# Substitutions in a nanobody modelled against small ribosomal subunit protein uS8

Target, uS8: MSLQSTDPIADLLTRIRNAAMVGKTEVRVPISKLKKVVAEQLKKNGYLADVKVEDGKPRGTLVITINEAGKNATFTELTRMSKPGRRMYVSASDIPRVKSGRGIVLVSTSKGVMTGYEAVKQRLGGEVLLKIY

Starting nanobody (VHH): QVQLVETGGGSVQAGDSLTLSCAASERLSRDTIVGWYRQVPGKEREPVAALALINGDTNYADSVEGRFTISRDNAKNTMYLRMSSLKPEDTAVYYCAAVVYGYGSGPTQYWGQGTQVTVSS

Backbone model:
Amino acid sequence: MSLQSTDPIADLLTRIRNAAMVGKTEVRVPISKLKKVVAEQLKKNGYLADVKVEDGKPRGTLVITINEAGKNATFTELTRMSKPGRRMYVSASDIPRVKSGRGIVLVSTSKGVMTGYEAVKQRLGGEVLLKIY
Amino acid sequence: QVQLVETGGGSVQAGDSLTLSCAASERLSRDTIVGWYRQVPGKEREPVAALALINGDTNYADSVEGRFTISRDNAKNTMYLRMSSLKPEDTAVYYCAAVVYGYGSGPTQYWGQGTQVTVSS
């Protein structure tokens, strides 16, 4: 058993990938503000079926439903972009492009975590957290 | 280039246990998910179990949950699938796989040659 907490977003994405790989639809992790915000953005953009919080001791649990039982996950690829030892900061004009209507990036900006499309629209740069499609 | 070699397959009776091993030719990065898949002739390869190296998270296909356990020995670069309460339906060629998820790029997949498991009733 070896636990690593140097990149909580990578840990979250790995749990989602691992579950999806074998057809499991639910992922349960200890809640954190960053994990919740990322998961909610993925749900808002149609890549997760549900995200909810269950109260618990001493902290709540973030409960993520990837897809409905008996169906496939709605994403093909889930890629961590920025990493702790080499953060990926870009201007609005340099936000990585995804194929039209086929995916998003999430960017952490001064105005919060948002899609690359929304960040470009607001002329905000930031840290590119992940790509999904 | 990572090479994966499975060993430990064979013929057993229903109800028996068997452990498969998968040796990697070099140390796998923490960003790797290792897994076991199986294939019955004429059917597509199906996932059985997955283990994420970065945090130890494991998941199993419903058909094997409670009976199979995936594990790893970091010192030997070896992954295992411990199969208990084997059924004739578990008969298949078992493949180990390593899927390396880097930052900024899509995954790279490595596969072993497969090892036959036969479970007689």
């Amino acid at each position: 058993m070896s636990l690593q907490s140097t990149d909580p977003i990578a840990d979250l994405l790995t749990r989602i990938r691992n579950a999806a790989m074998v057809g499991k639809t639910e992922v349960r992790v200890p809640i954190s503000k960053l994990k919740k915000v990322v998961a909610e953005q993925l749900k808002k953009n149609g890549y997760l079926a549900d995200v909810k919080v269950e109260d618990g001791k001493p902290r709540g649990t973030l409960v993520i439903t990837i897809n409905e039982a008996g169906k496939n996950a709605t994403f093909t690829e889930l890629t961590r972009m920025s990493k702790p030892g080499r953060r990926m900061y870009v201007s609005a004009s340099d936000i990585p492009r995804v194929k039209s209507g086929r995916g998003i990036v999430l960017v952490s900006t001064s105005k919060g975590v948002m899609t690359g499309y929304e960040a470009v629209k607001q002329r905000l740069g930031g840290e590119v957290l992940l790509k999904i499609y | 280039q990572v090479q994966l070699v499975e060993t430990g397959g064979g013929s057993v009776q229903a109800g028996d246990s068997l452990t498969l091993s998968c040796a990697a030719s070099e140390r796998l990065s923490r960003d790797t998910i290792v897994g076991w898949y199986r294939q019955v002739p004429g059917k597509e390869r199906e996932p059985v179990a997955a283990l994420a190296l970065i945090n130890g998270d494991t998941n199993y296909a419903d058909s094997v949950e409670g009976r199979f356990t995936i594990s790893r020995d970091n010192a030997k670069n070896t992954m295992y699938l411990r199969m208990s309460s084997l059924k004739p339906e578990d008969t298949a060629v078992y493949y180990c796989a390593a899927v390396v998820y880097g930052y900024g790029s899509g995954p790279t997949q490595y596969w072993g040659q497969g090892t036959q498991v036969t479970v007689s009733s």

The site comprised a helical face of the target (including T14, R15, R17, N18, M21 and V22), a strand from E77 to R80, and nearby loops. Initially, the nanobody's CDR1 and CDR2 lay against the helix and CDR3 followed the strand, while framework D62 and E65 formed salt bridges with target K24.

All structures and outcomes here were predicted by a model, and none was verified experimentally. Residues are numbered sequentially along each chain, without an antibody numbering scheme. Substitutions were always in the binder, and each mutant was compared with the baseline, the best design up to that point.

## 1. V99T + P107S

V99T + P107S, both in CDR3, ranked better and became the baseline. P107 had rested against target E77, whereas serine hydrogen-bonded to it, a suitable pairing for a hydroxyl and a carboxylate. T99, like the valine, only grazed target M21. The new bond may have helped, but the two substitutions were not tested separately.

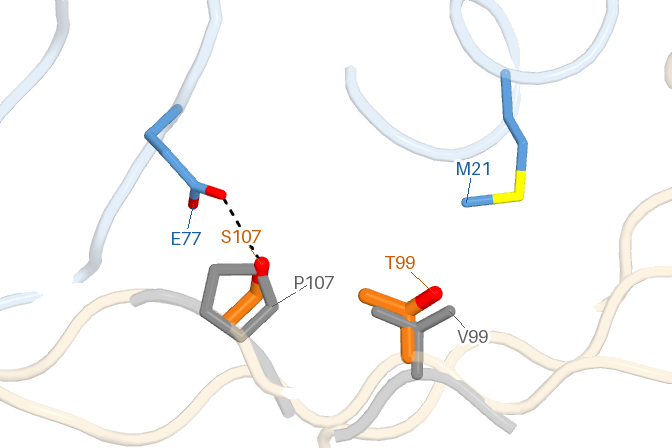
V99T + P107S near target M21 and E77, with old side chains in gray, new ones in orange and target residues in blue. Each close-up shows one of several predicted models, with close polar atoms joined by dashes; the text follows the consensus of the predictions, so the two can differ.

## 2. S105A

S105A left the ranking essentially unchanged and was not retained. Both residues at this CDR3 position made only slight contact with target T79, suggesting that the serine hydroxyl contributed little.

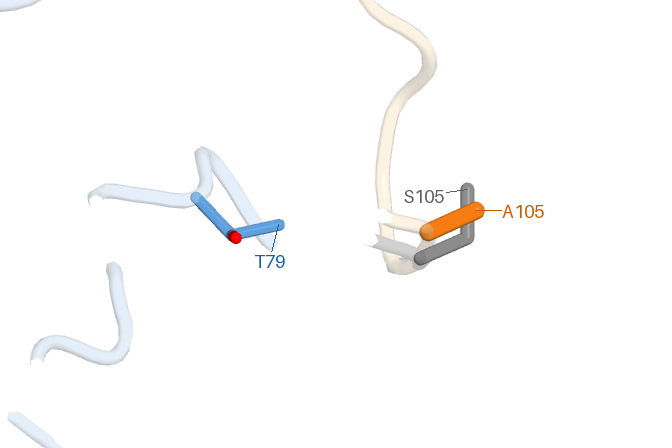
S105A beside target T79.

## 3. Y101R + G104D

Y101R + G104D gave a large predicted loss, and the model could not place the mutant reliably. In the baseline CDR3, Y101 had packed against target R17, and G104 had made a backbone-to-backbone hydrogen bond with target R80. Arginine beside R17 could have been repelled, and aspartate could have crowded the strand, but either explanation remained conjecture.

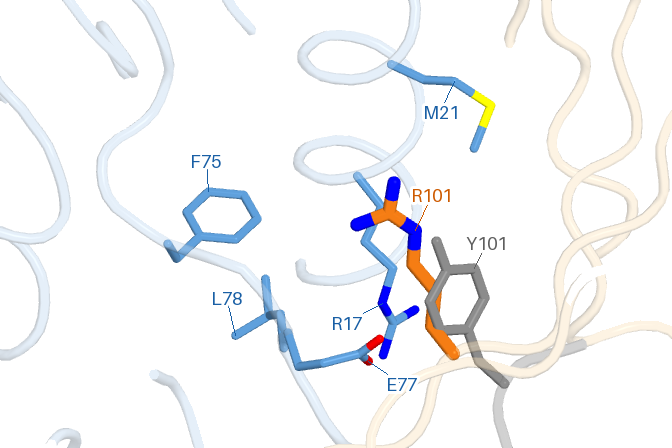
Y101R laid onto the baseline pose, with target R17, M21, F75, E77 and L78.

## 4. D57Y

D57Y scored about level with the baseline and was set aside. In CDR2, aspartate had formed a salt bridge with target R15 and both side-chain and backbone hydrogen bonds with target N18. Tyrosine kept the backbone bond and packed against both residues, while binder A50 and N59 gained hydrogen bonds to N18. These contacts plausibly compensated for the lost charge pair.

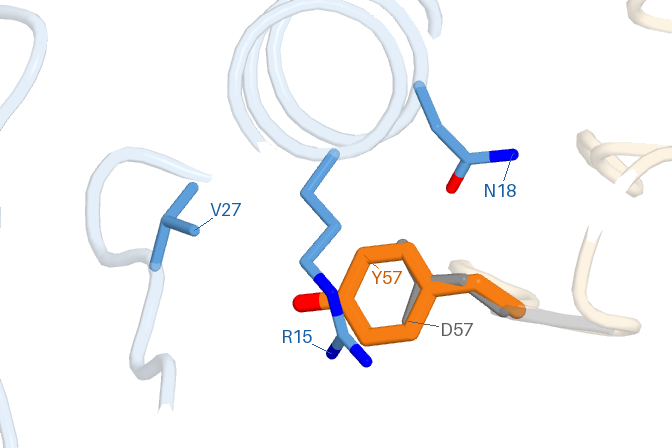
D57Y with target R15, N18 and V27.

## 5. G102H

G102H was computed to be favorable and was carried forward. Like glycine, histidine at this CDR3 position had only marginal contact with target T79 and R80, and a hydrogen bond from binder S107 to target E77 was lost. The contacts did not explain the gain, although replacing glycine might have made the loop less flexible.

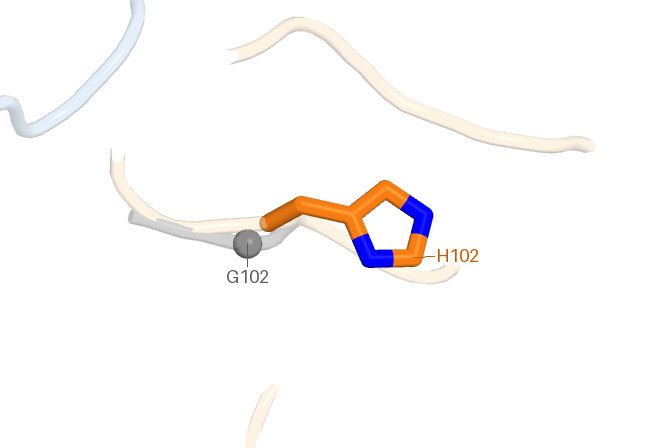
G102H, with no target residue close enough to be drawn.

## 6. A50V + L51Y

A50V + L51Y, in CDR2, produced neither a predicted gain nor a loss, so the baseline stood. Valine extended the packing at position 50 from target M21 to N18 and V22 as well. Tyrosine, like leucine, scarcely reached N18. Broader contact with the helix thus brought no net benefit in this pair.

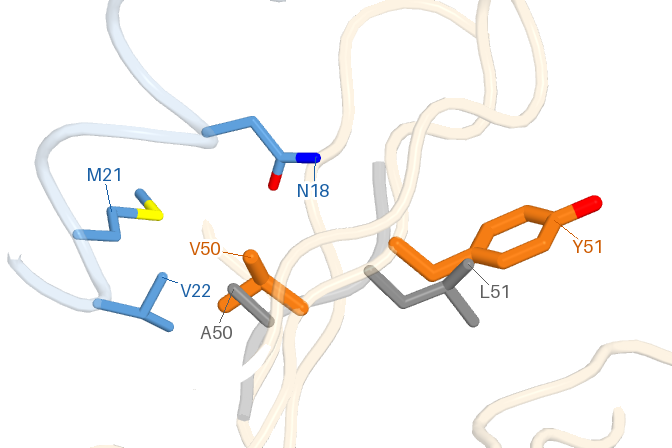
A50V + L51Y against target N18, M21 and V22.

## 7. Y103S + G104M

Y103S + G104M was far inferior by the score. Y103 had hydrogen-bonded to target D7 and packed against R80, S82 and K83, whereas serine offered only a hydrogen bond to the backbone of target M81. M104 preserved the backbone bond with R80 and added packing on target M81 and M88, but binder S105 lost its backbone bond to target T79. Removing the ring and disturbing the contact along the strand probably outweighed the added packing.

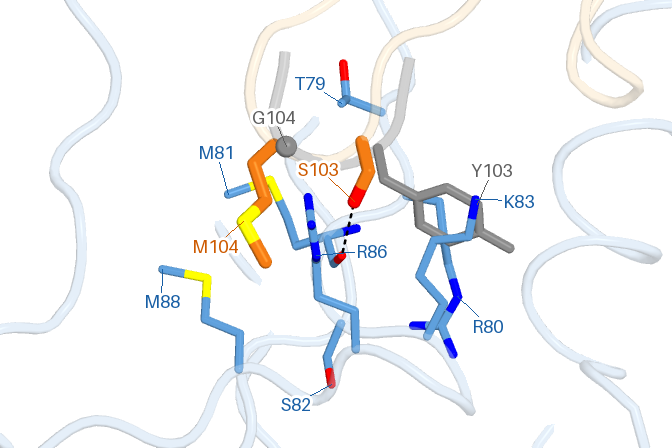
Y103S + G104M among target T79, R80, M81, S82, K83, R86 and M88.

## 8. G104A + S105G

G104A + S105G ranked worse. The backbone bonds from G104 to target R80 and from S105 to target T79 both disappeared. A104 bonded through its backbone to target K131 instead, and G105 made only glancing contacts. Binder Y103 also lost its contacts with target D7, R80 and S82. CDR3 appeared to have shifted on the strand, at a cost that new contacts, including a salt bridge from binder D31 to target K83, did not repay.

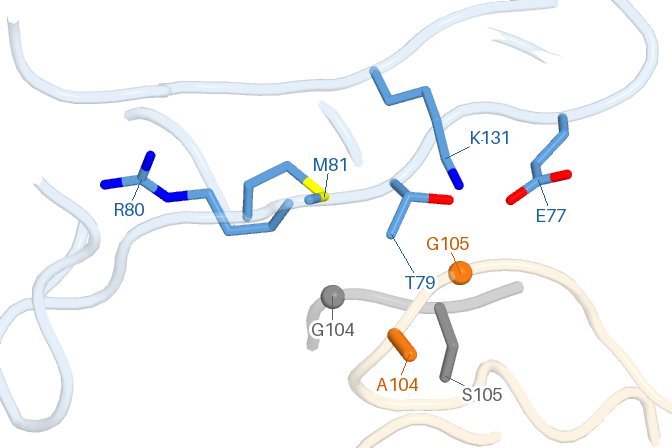
G104A + S105G with target E77, T79, R80, M81 and K131.

## 9. L51F + T58I

L51F + T58I was superior by the score, and both substitutions joined the baseline. These CDR2 positions lay at the fringe of target N18 before and after, so contacts did not account for the result. The larger nonpolar side chains may have supported the nanobody's own structure, though their separate contributions were unknown.

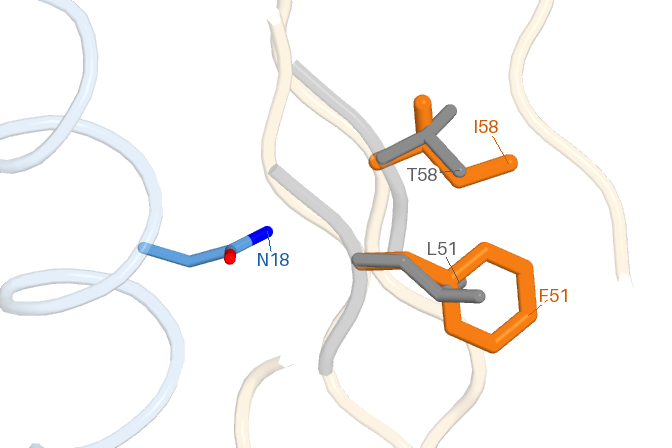
L51F + T58I near target N18.

## 10. I33V

I33V was computed to be unfavorable. In CDR1, isoleucine had packed against target T14, R17, N18 and M21. Valine, one carbon smaller, kept only faint contact with N18 and M21. Binder Y37 gained packing on M21, but this apparently did not replace the isoleucine's fit against the helix.

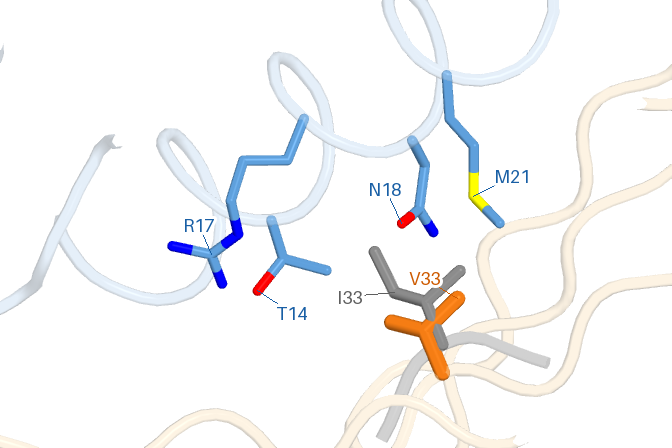
I33V facing target T14, R17, N18 and M21.

## 11. I54A

I54A yielded a predicted gain and was adopted. Isoleucine in CDR2 had packed against target T14, whereas alanine made no persistent target contact. Target N18 gained a backbone hydrogen bond from binder A50 and packing from A52 and D57. Trimming the side chain may have let CDR2 settle around N18, outweighing the further loss of binder I33's packing on T14 and of Y103's hydrogen bond to target D7.

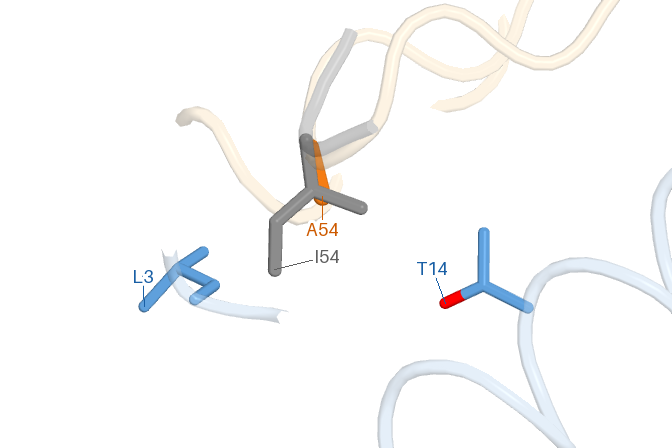
I54A with target L3 and T14.

## 12. R30I + V100I

R30I + V100I ranked about the same as the baseline and was not kept. Neither position, in CDR1 and CDR3 respectively, contacted the target consistently before or after, which fitted the neutral result. Binder N55 gained packing on target L3 without evident benefit.

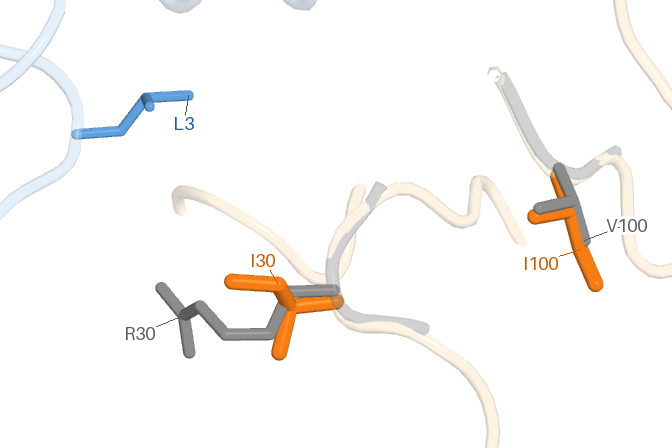
R30I + V100I with target L3.

## 13. Y103F

Y103F was inferior by the score. Tyrosine had packed against target R80, S82, K83 and P84. Phenylalanine kept the first three and exchanged P84 for M81 and R86. The hydroxyl no longer bonded to target D7 in this baseline, so a broken hydrogen bond could not readily explain the loss. It may instead have helped seat the ring in these polar surroundings.

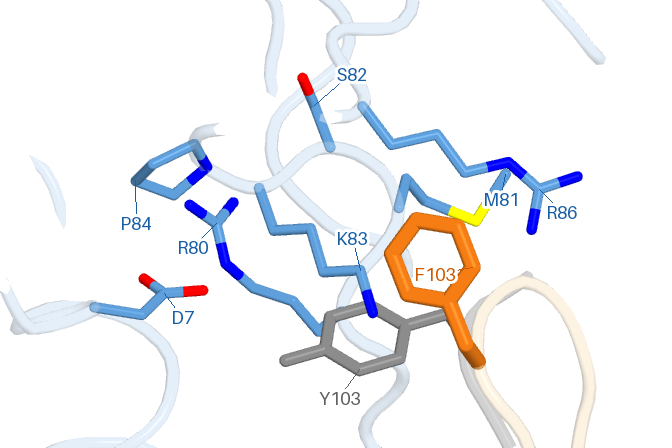
Y103F with target D7, R80, M81, S82, K83, P84 and R86.

## 14. N59D + S107Y

N59D + S107Y ranked far worse. In CDR2, N59 had packed against target A19 and K24. Aspartate left K24, kept the A19 packing, formed a salt bridge with target R15 and hydrogen-bonded to N18 and the A19 backbone. However, binder A52 lost its packing on N18, and D57 and N55 lost hydrogen bonds to target N18 and D11, respectively. In CDR3, Y107 gave up serine's backbone bond to target E77, although Y103 regained its bond to target D7. A second carboxylate near D57 may have disrupted CDR2, but the bulky tyrosine could equally have been responsible.

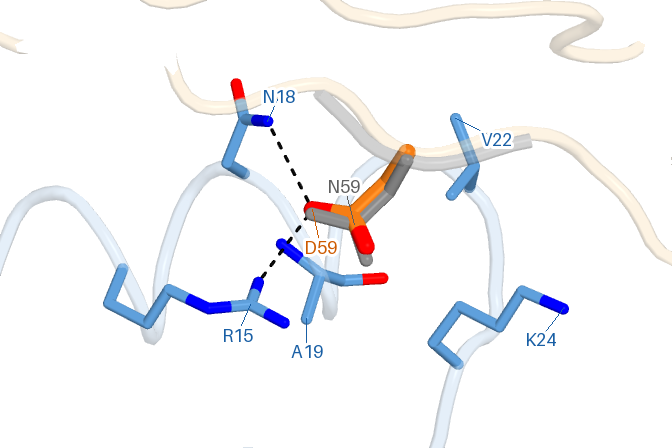
N59D with target R15, N18, A19, V22 and K24.

## 15. I33L

I33L resulted in a predicted loss. Leucine still packed against target N18 and M21 but no longer against R17. Binder Y37 again gained contact with M21, while A50, A52 and D57 lost the N18 contacts acquired with I54A. Since valine had also fared poorly, this position seemed to need both the size and the branching pattern of isoleucine.

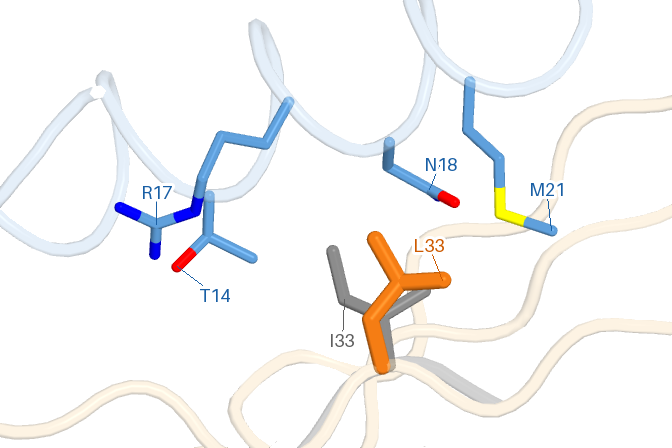
I33L facing target T14, R17, N18 and M21.

## 16. A52P + Y101I

A52P + Y101I was computed to be strongly unfavorable, and no dependable binding arrangement emerged. In the baseline, A52 had packed against target N18, and Y101 against target R17 and M21. Proline could have distorted the CDR2 backbone, and isoleucine lacked the broad aromatic face of tyrosine. The two effects could not be separated.

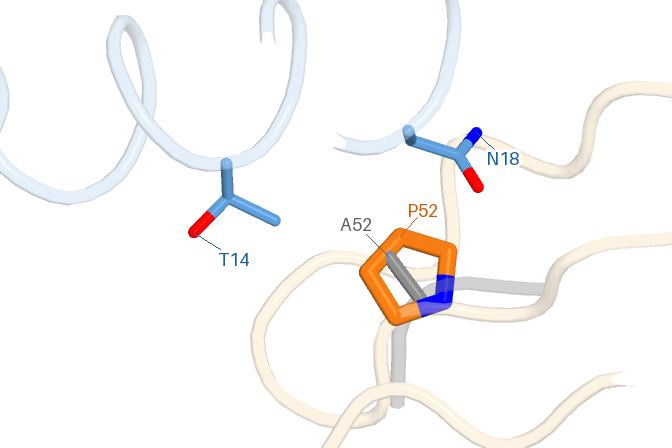
A52P with target T14 and N18.

## Final design and preferences of the target

The best design was the baseline established by mutant 11, carrying L51F + I54A + T58I + V99T + G102H + P107S. It ranked far better than the starting nanobody, and its interface was predicted with confidence.

Final sequence: QVQLVETGGGSVQAGDSLTLSCAASERLSRDTIVGWYRQVPGKEREPVAAFALANGDINYADSVEGRFTISRDNAKNTMYLRMSSLKPEDTAVYYCAATVYHYGSGSTQYWGQGTQVTVSS

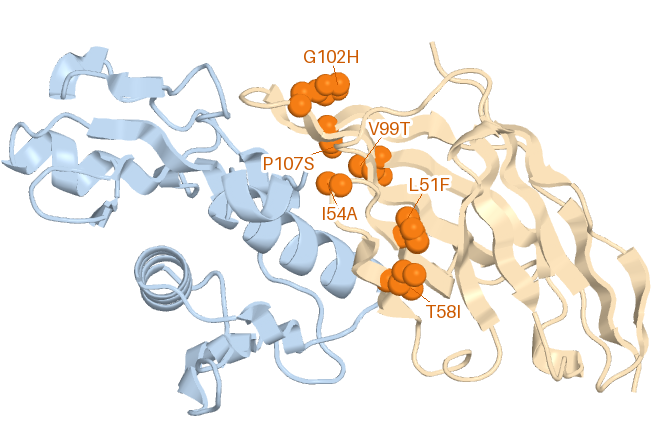
The final complex, with the target in pale blue, the binder in pale orange and side chains that differ from the start as orange spheres.

On the target helix, the predictions favored close packing around R17, N18 and M21. Binder I33 was preferred to valine or leucine, and P47, A50, T99 and Y101 also covered M21. Both mutants lacking Y101 lost a reliable pose, although each carried a second substitution. Target N18 was held by binder A50, A52 and D57, and alanine was preferred to isoleucine at nearby position 54. Polar contacts bordered this patch: binder N55 with target D11, D57 with R15, and D62 and E65 with K24. Tyrosine could replace D57, so that salt bridge appeared dispensable.

Along the target strand and the following loop, the predictions favored tyrosine at binder position 103, with backbone hydrogen bonds from G104 to target R80 and from S107 to target E77. Every mutant replacing G104 ranked worse, though none replaced it alone. Binder F51, I58 and H102 were part of favored designs despite little direct contact.

Overall, the predictions favored keeping I33, Y101, Y103 and G104, and avoiding the pairs N59D + S107Y and A52P + Y101I. Added packing or an extra salt bridge brought no predicted gain when it came at the expense of the existing contacts around target N18 or along the strand.